The target is PsbP, a protein of the oxygen-evolving complex of photosystem II, here from a cyanobacterium of the Acaryochloridaceae. The binding site spans a largely hydrophobic face of its β-sheet, an adjacent helix and the surrounding loops.

Target sequence: MNTKGTSLAALTLLSGLSVLTFTACSSTTTWKEYSSAEGKYSVSMPGSPKEQTQPLPLPNGSSLDMKLAQLDLGKEAFVVAFVDFPGNQKPTAPVQTLLAASIKGAVIQSINGTISNEKETQVNGVPCRQFQATGKYKSIDASMSGTYCFTGNRLYQVFAIGENTGKTFTEKADKYLASFKITK

The starting design was a helical minibinder of 93 residues: MDEDEDDLESWRKAIRRLRAFVYAIVLIVYYGRGFDSEEDFKEFIEELQEYMKKYREKYDFDKMSNESLLKFVAEVFEEVYEEFKEKKKEEEE

Computed backbone of the complex, before any changes:
């Protein structure tokens, strides 16, 4: 019953060389710059992200908006987000303590993960904290890498998350994170 | 569709859990005066993480709507924060 379909699918052998060539070309990921005027950042992603706004309700009846640019490619995703804390309220913790807490929570909640690398850094003079983590998500070995930054009342969250494919994931994540710029 | 939300290759639900934790950080800042020291802040965050982890195991966060998840995070936050304040009062005695 499927013998004709299987044999006919093999007929693509004559065009297989062309398909292989196109497949190799189409497997090349196109990295594009994405910029946010409101977010005052730019970053290069291997595709075009979708923009989202997540309202965060406050106890006084108002809300804050968390703004995200998210590219979901199936085996991996790339995200940059920012949120402005209320203008009359500042974090009471030191910046690096806030960043470390935010990172640990992100890693635990997303992939039940463990941080393998973590260091203080800067992006265009803005205090940041860089990390790498591994964990599990629904029985899949997972990797996450990111740079979280804080300036004024704004928290930036820049990260890649995906299936742990070793160097393949790490190289894409490193390229992504290295491209992140905070602009004026 | 439901299969996309439960797909092993979809990271949208993991990212949604992460966003829910950012909301907890926003609430900490909104309440402003709950922590007198860096050590208290760290301790509270660890307690909040443990409580959220227990509830994630008891409930299926991945099947909640975004709004329900944020509401749940606010409820967990308030419970943990009140317990934390009571503990700190007892330690001062």

Its first helix lay along the sheet, and its second rested against the target's helix. All structures, and the effect of every mutation, were computed with a predictive model rather than measured. Each design was compared with the template, the best design up to that point, which was initially the starting sequence. Mutated positions always belong to the binder.

The first design carried R12K, on helix 1, where the arginine formed a salt bridge with target D72. Predicted binding was essentially unchanged, and the template stayed. Lysine still lay against D72 but no longer made the bridge, suggesting that this ion pair contributed little.

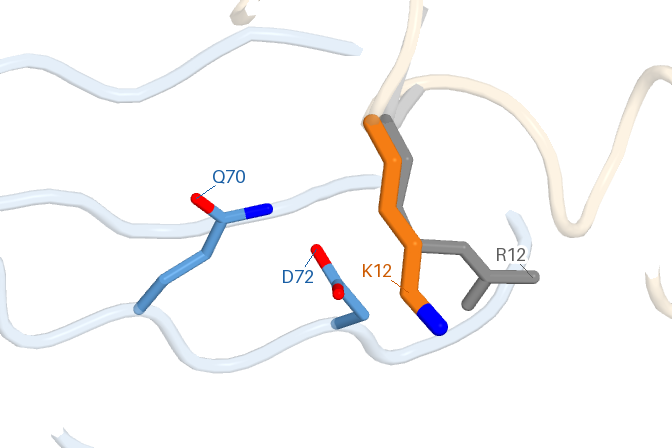
R12K beside target Q70 and D72, with the old side chain in gray, the new one in orange and target residues in blue. The close-ups each come from a single predicted structure, whose polar contacts are dashed; a bond that most other predictions lack is treated as absent in the text.

N66L replaced an asparagine on helix 3 that only grazed target Q54. The modelled interface deteriorated. Leucine was no closer a partner for Q54, while the binder shifted and its W11 lost a hydrogen bond to the backbone of target G74. The local contacts did not explain the shift.

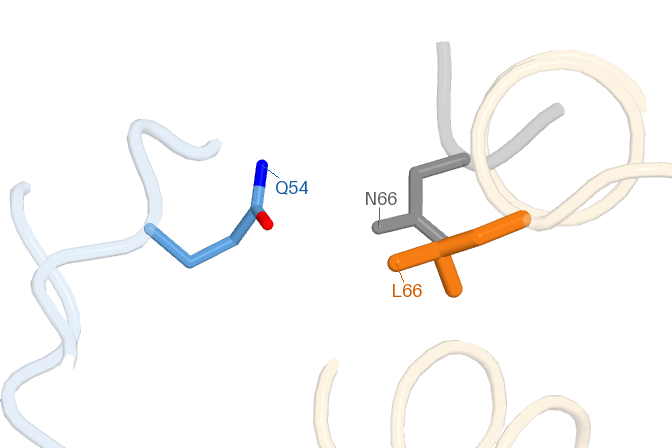
N66L with target Q54.

Y30R changed a helix 1 tyrosine that lay against target L58, P59 and N60 and hydrogen-bonded to N60's backbone. The predicted effect was negative. Arginine touched L58 and Q89 but gave up P59, N60 and the hydrogen bonds at this position. A flat ring probably suited this loop better than a flexible, charged chain.

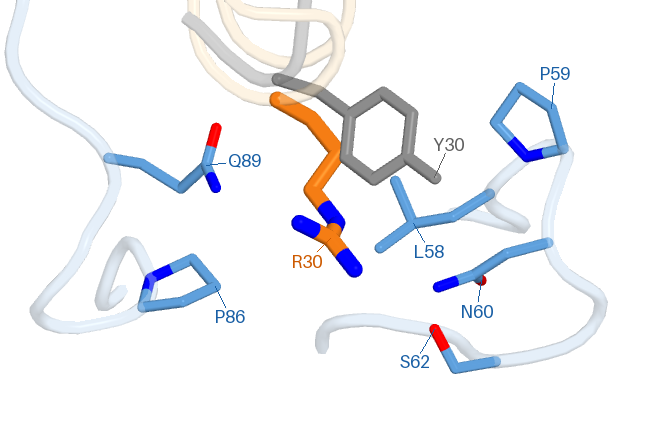
Y30R among target L58, P59, N60, S62, P86 and Q89.

One turn earlier, L27E altered a leucine that rested on target P59. The mutation was predicted to diminish binding sharply. Glutamate merely brushed target P57, and the binder moved, pulling its W11 away from target G74, K75 and E76. A charge was likely a poor substitute for nonpolar contact with a proline ring.

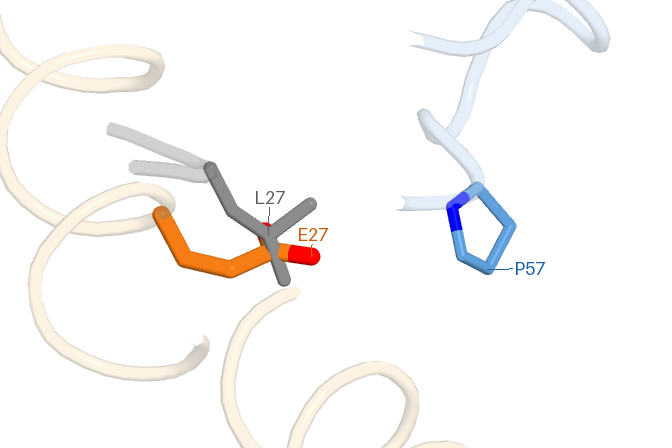
L27E near target P57, with the old binder laid onto the new pose.

F35L fell in the loop after helix 1, where the phenylalanine hardly reached target T92. By the model, this design was less likely to bind. Position 35 gained a backbone hydrogen bond to T92, but binder W11, A14 and I15 each lost a contact. The smaller side chain may have changed how helix 1 was supported.

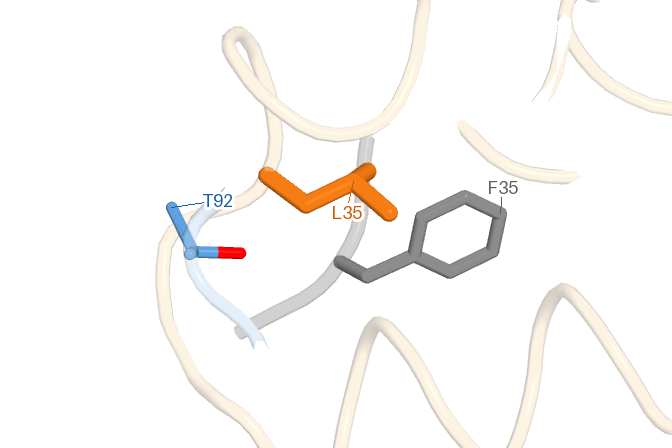
F35L with target T92.

The next design combined A14G and N66Q. The helix 1 alanine had nestled against target S110 and Y137, and the asparagine had grazed target Q54. The modelled interface deteriorated. Glutamine hydrogen-bonded to Q54, but glycine held no stable contact and the pose changed. Losing a methyl group and some helix stability could account for this, though the two mutations were not separated.

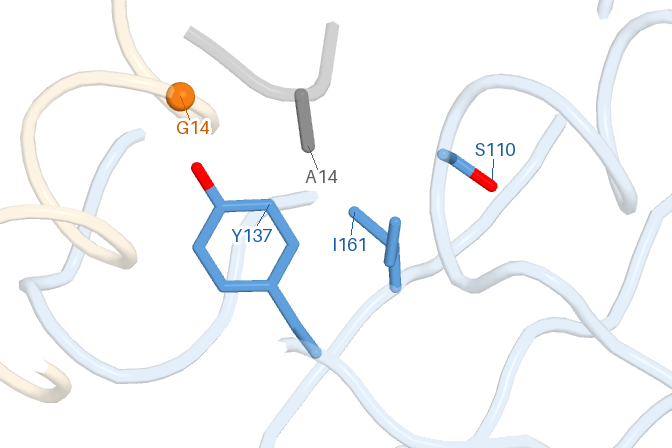
A14G with target S110, Y137 and I161.

W11D was paired with E46D. The tryptophan filled a niche lined by target residues including Y137, A142 and I161, and hydrogen-bonded to the G74 and K75 backbone. The glutamate, on helix 2, scarcely met target K104. The predicted effect was strongly negative. D46 formed a salt bridge with K104, but D11 had no lasting partner and the binder repositioned. Removing the large ring was the likelier cause, although neither mutation was tested alone.

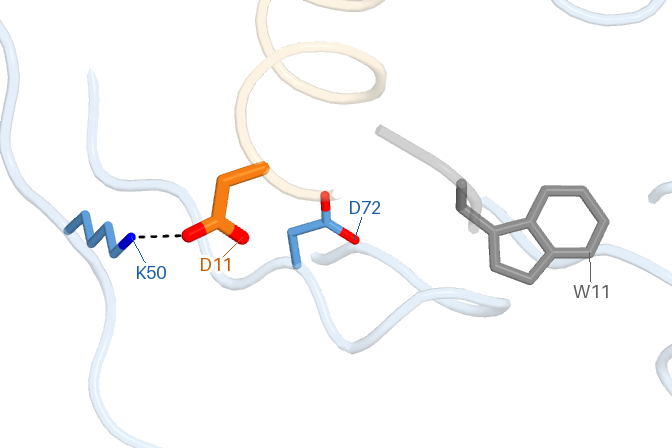
W11D with target K50 and D72, the old binder laid onto the new pose.

V29F changed a valine late in helix 1 that touched target F85 and P91. It was predicted to boost binding, and this design became the template. Phenylalanine kept both contacts and added target P86, K90, L98 and F150. It appeared to fill a hydrophobic pocket between sheet and helix that valine was too short to occupy.

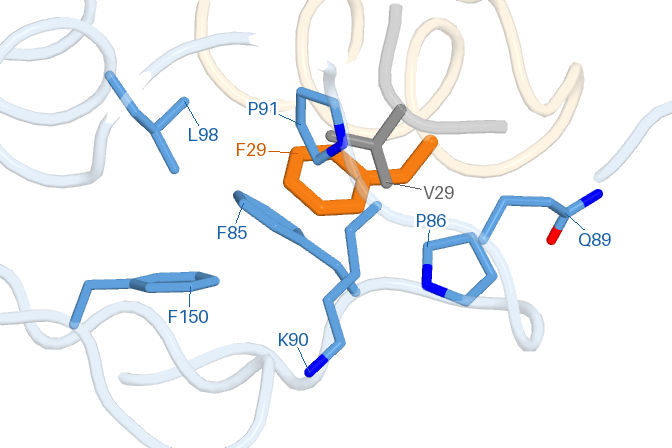
V29F among target F85, P86, Q89, K90, P91, L98 and F150.

V26T and R33D came together, both on helix 1. The valine lay on target F85 and P86, while the arginine had no consistent partner on the target. The modelled interface improved, and both mutations were carried forward. Threonine, similar in shape to valine, kept those contacts and added target L56, and the backbone of D33 hydrogen-bonded to target Q89. Either change could have been responsible.

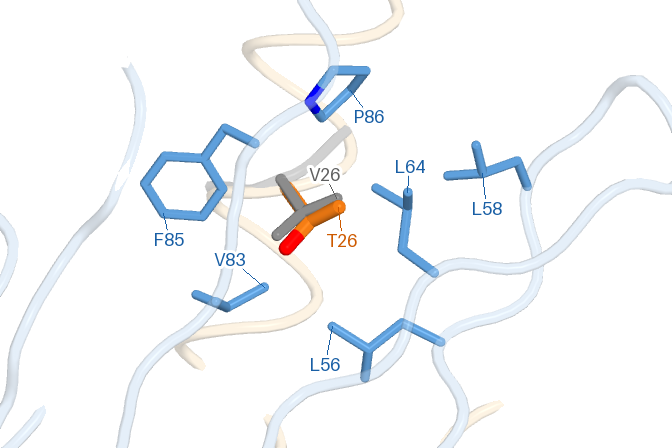
V26T among target L56, L58, L64, V83, F85 and P86.

I25P put a proline within helix 1, replacing an isoleucine that contacted target F85 and S102. By the model, the design was more likely to bind, and it became the template. Proline sat against target S102, A106, Y148 and Q157, with a backbone hydrogen bond to S102. The pose shifted, and binder D7 and S10 gained hydrogen bonds to target S139 and K138, respectively. Proline usually disrupts helices, but here its compact ring, perhaps with a small bend, may have let the helix seat more closely.

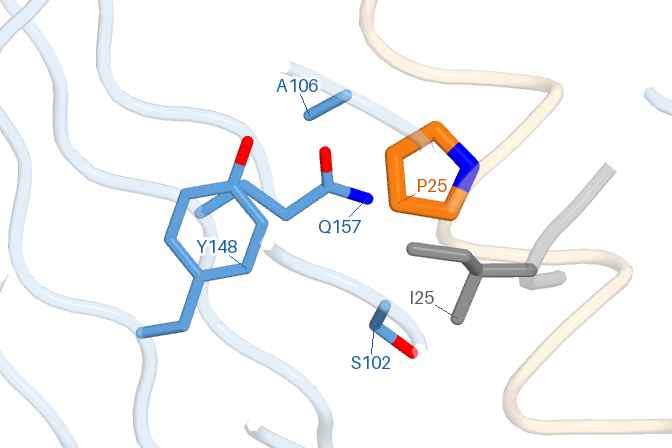
I25P with target S102, A106, Y148 and Q157, the old binder laid onto the new pose.

Q49N shortened a helix 2 glutamine that lay against target K104 and I108. The predicted effect was strongly negative. Asparagine retained only I108, and binder A20 and A24 lost touch with target Q109. Shorter reach and asparagine's weaker preference for helices may both have mattered.

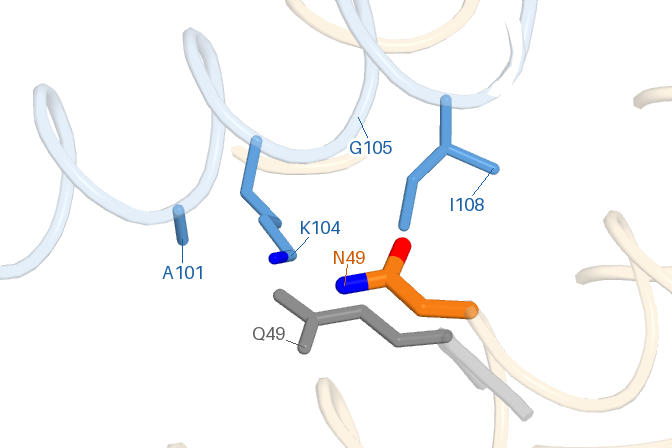
Q49N with target A101, K104, G105 and I108.

R19A was combined with F61Y. The helix 1 arginine hydrogen-bonded to target Q52 and Q54, and the phenylalanine, in the loop after helix 2, just reached target Q109. The pair was predicted to diminish binding. Tyrosine gained a hydrogen bond to Q109, while alanine touched Q54 but could make neither of arginine's bonds. That loss may have outweighed the gain, though the individual effects were unknown.

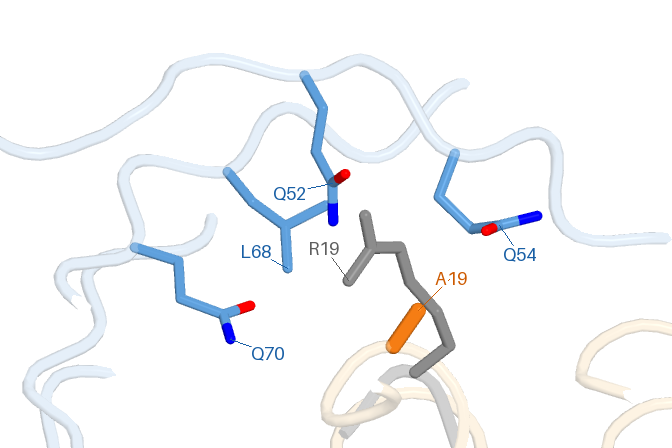
R19A with target Q52, Q54, L68 and Q70.

Another design joined A14L and R56K. The alanine touched target Y137. The arginine, on helix 2, hydrogen-bonded to the backbone of target I108, Q109 and S110 and lay against N112. The modelled interface deteriorated markedly. Leucine added contacts with target S110 and I161, but binder D7 lost its hold on target K138 and S139, and lysine gave up S110 and N112. Crowding at position 14, weaker bonding at 56, or both could have been to blame.

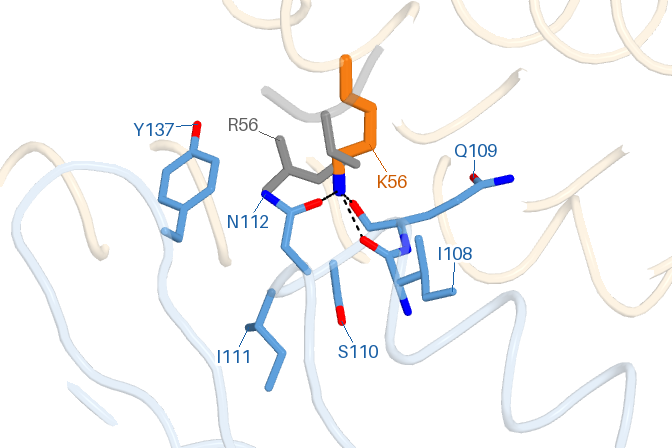
R56K with target I108, Q109, S110, I111, N112 and Y137.

R56K was then made alone, replacing the same arginine at the end of the target's helix. By the model, this design was far less likely to bind. Lysine again bonded only to I108 and Q109, so this mutation sufficed for a large loss without A14L. Arginine's broad guanidinium group can reach several backbone carbonyls at once, and preserving the charge apparently did not replace that geometry.

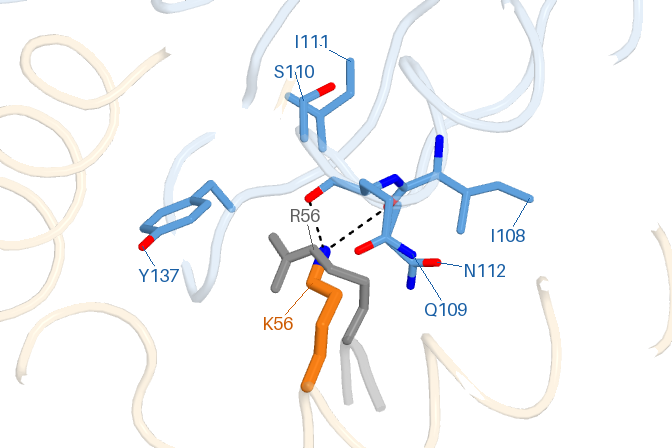
R56K as a single mutation, with target I108, Q109, S110, I111, N112 and Y137.

T26V was tried with Q49N. In the current pose, the threonine touched target L56, M66 and F85 and hydrogen-bonded to Q157, while the glutamine met target K104 and I108. The predicted effect was negative. Valine lost M66 and the hydrogen bond, and asparagine again lost K104. The decline was smaller than with Q49N alone, however, so it could not be pinned on valine.

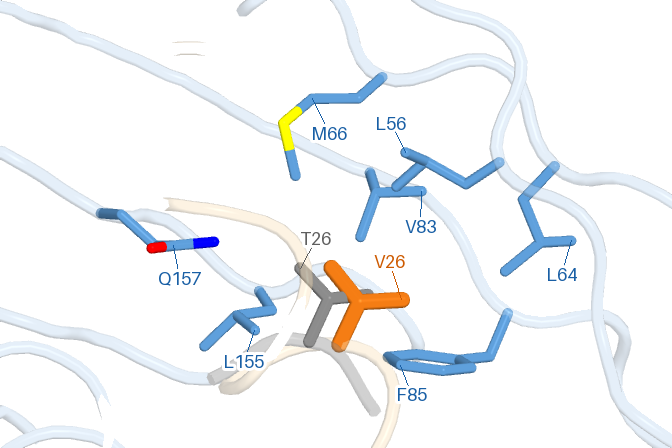
T26V among target L56, L64, M66, V83, F85, L155 and Q157.

D36E lengthened an aspartate in the loop after helix 1 that made only glancing contact with target T92. It was predicted to diminish binding. Glutamate remained just as peripheral, and the contacts offered no clear explanation. Aspartate may have better supported the turn into helix 2.

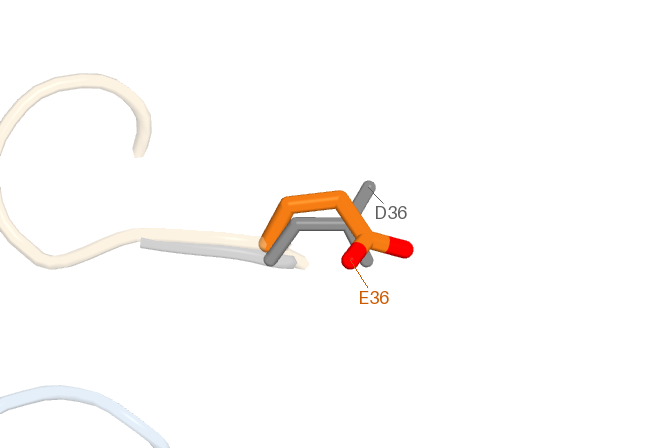
D36E, with no target residue close enough to be drawn.

T26V was also paired with R56K, changing the threonine bonded to target Q157 and the arginine bonded to the backbone of target I108, Q109 and S110. The modelled interface deteriorated. Valine lost the Q157 bond, and lysine kept only Q109. Here too the decline was milder than with the partner mutation alone, which left the value of threonine's hydroxyl uncertain.

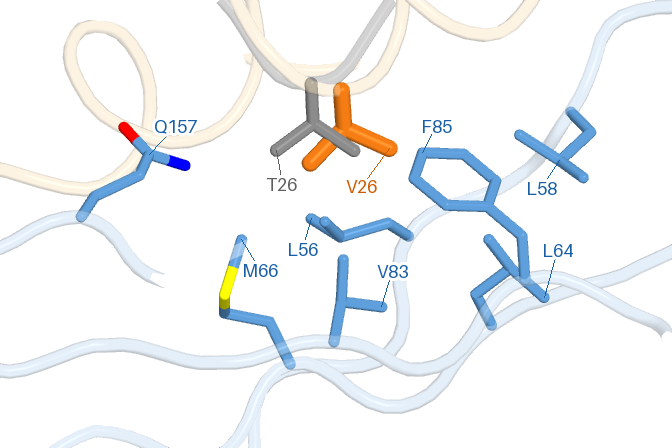
T26V with target L56, L58, L64, M66, V83, F85 and Q157.

The best design overall carried I25P, V26T, V29F and R33D. By the model, it was far more likely to bind than the starting design, and its interface was predicted with confidence.

Final sequence: MDEDEDDLESWRKAIRRLRAFVYAPTLIFYYGDGFDSEEDFKEFIEELQEYMKKYREKYDFDKMSNESLLKFVAEVFEEVYEEFKEKKKEEEE

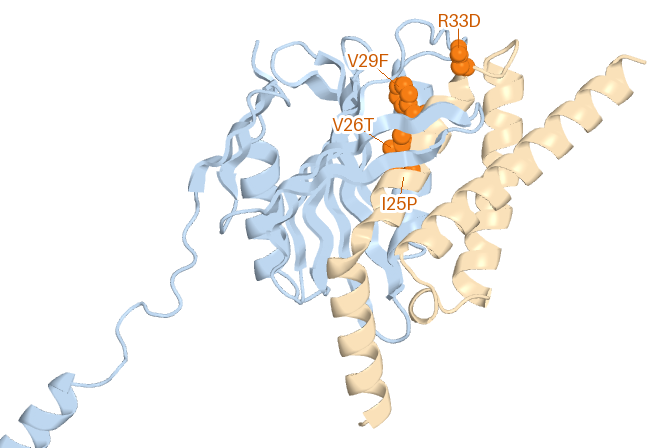
The whole final complex, with the target in pale blue, the binder in pale orange and the side chains that differ from the start as orange spheres.

The predictions favored a binder whose first helix covered the target's sheet with an aromatic residue near each end. W11 sat among target Y137, A142 and I161, and F29 among target F85, L98, L99, F150 and L155. Between them, binder L18, F21 and V22 supplied hydrophobic contacts, and a compact proline at 25 fitted against target S102 and Y148. Tyrosine at 30 and leucine at 27 were preferred to the charged replacements tried. T26 with D33 was favorable as a pair, while the case for keeping A14 and R19 rested only on double mutants.

On helix 2, the model favored long polar side chains: glutamine at 49 to reach target K104 and I108, and arginine at 56 to bond with the backbone at the end of the target's helix. The changes to avoid were introducing charge at the nonpolar contacts of helix 1, shortening Q49 and treating lysine as equivalent to R56. Binder F35, D36 and N66 were also best left alone, since changing them was predicted to diminish binding even though they had little contact with the target.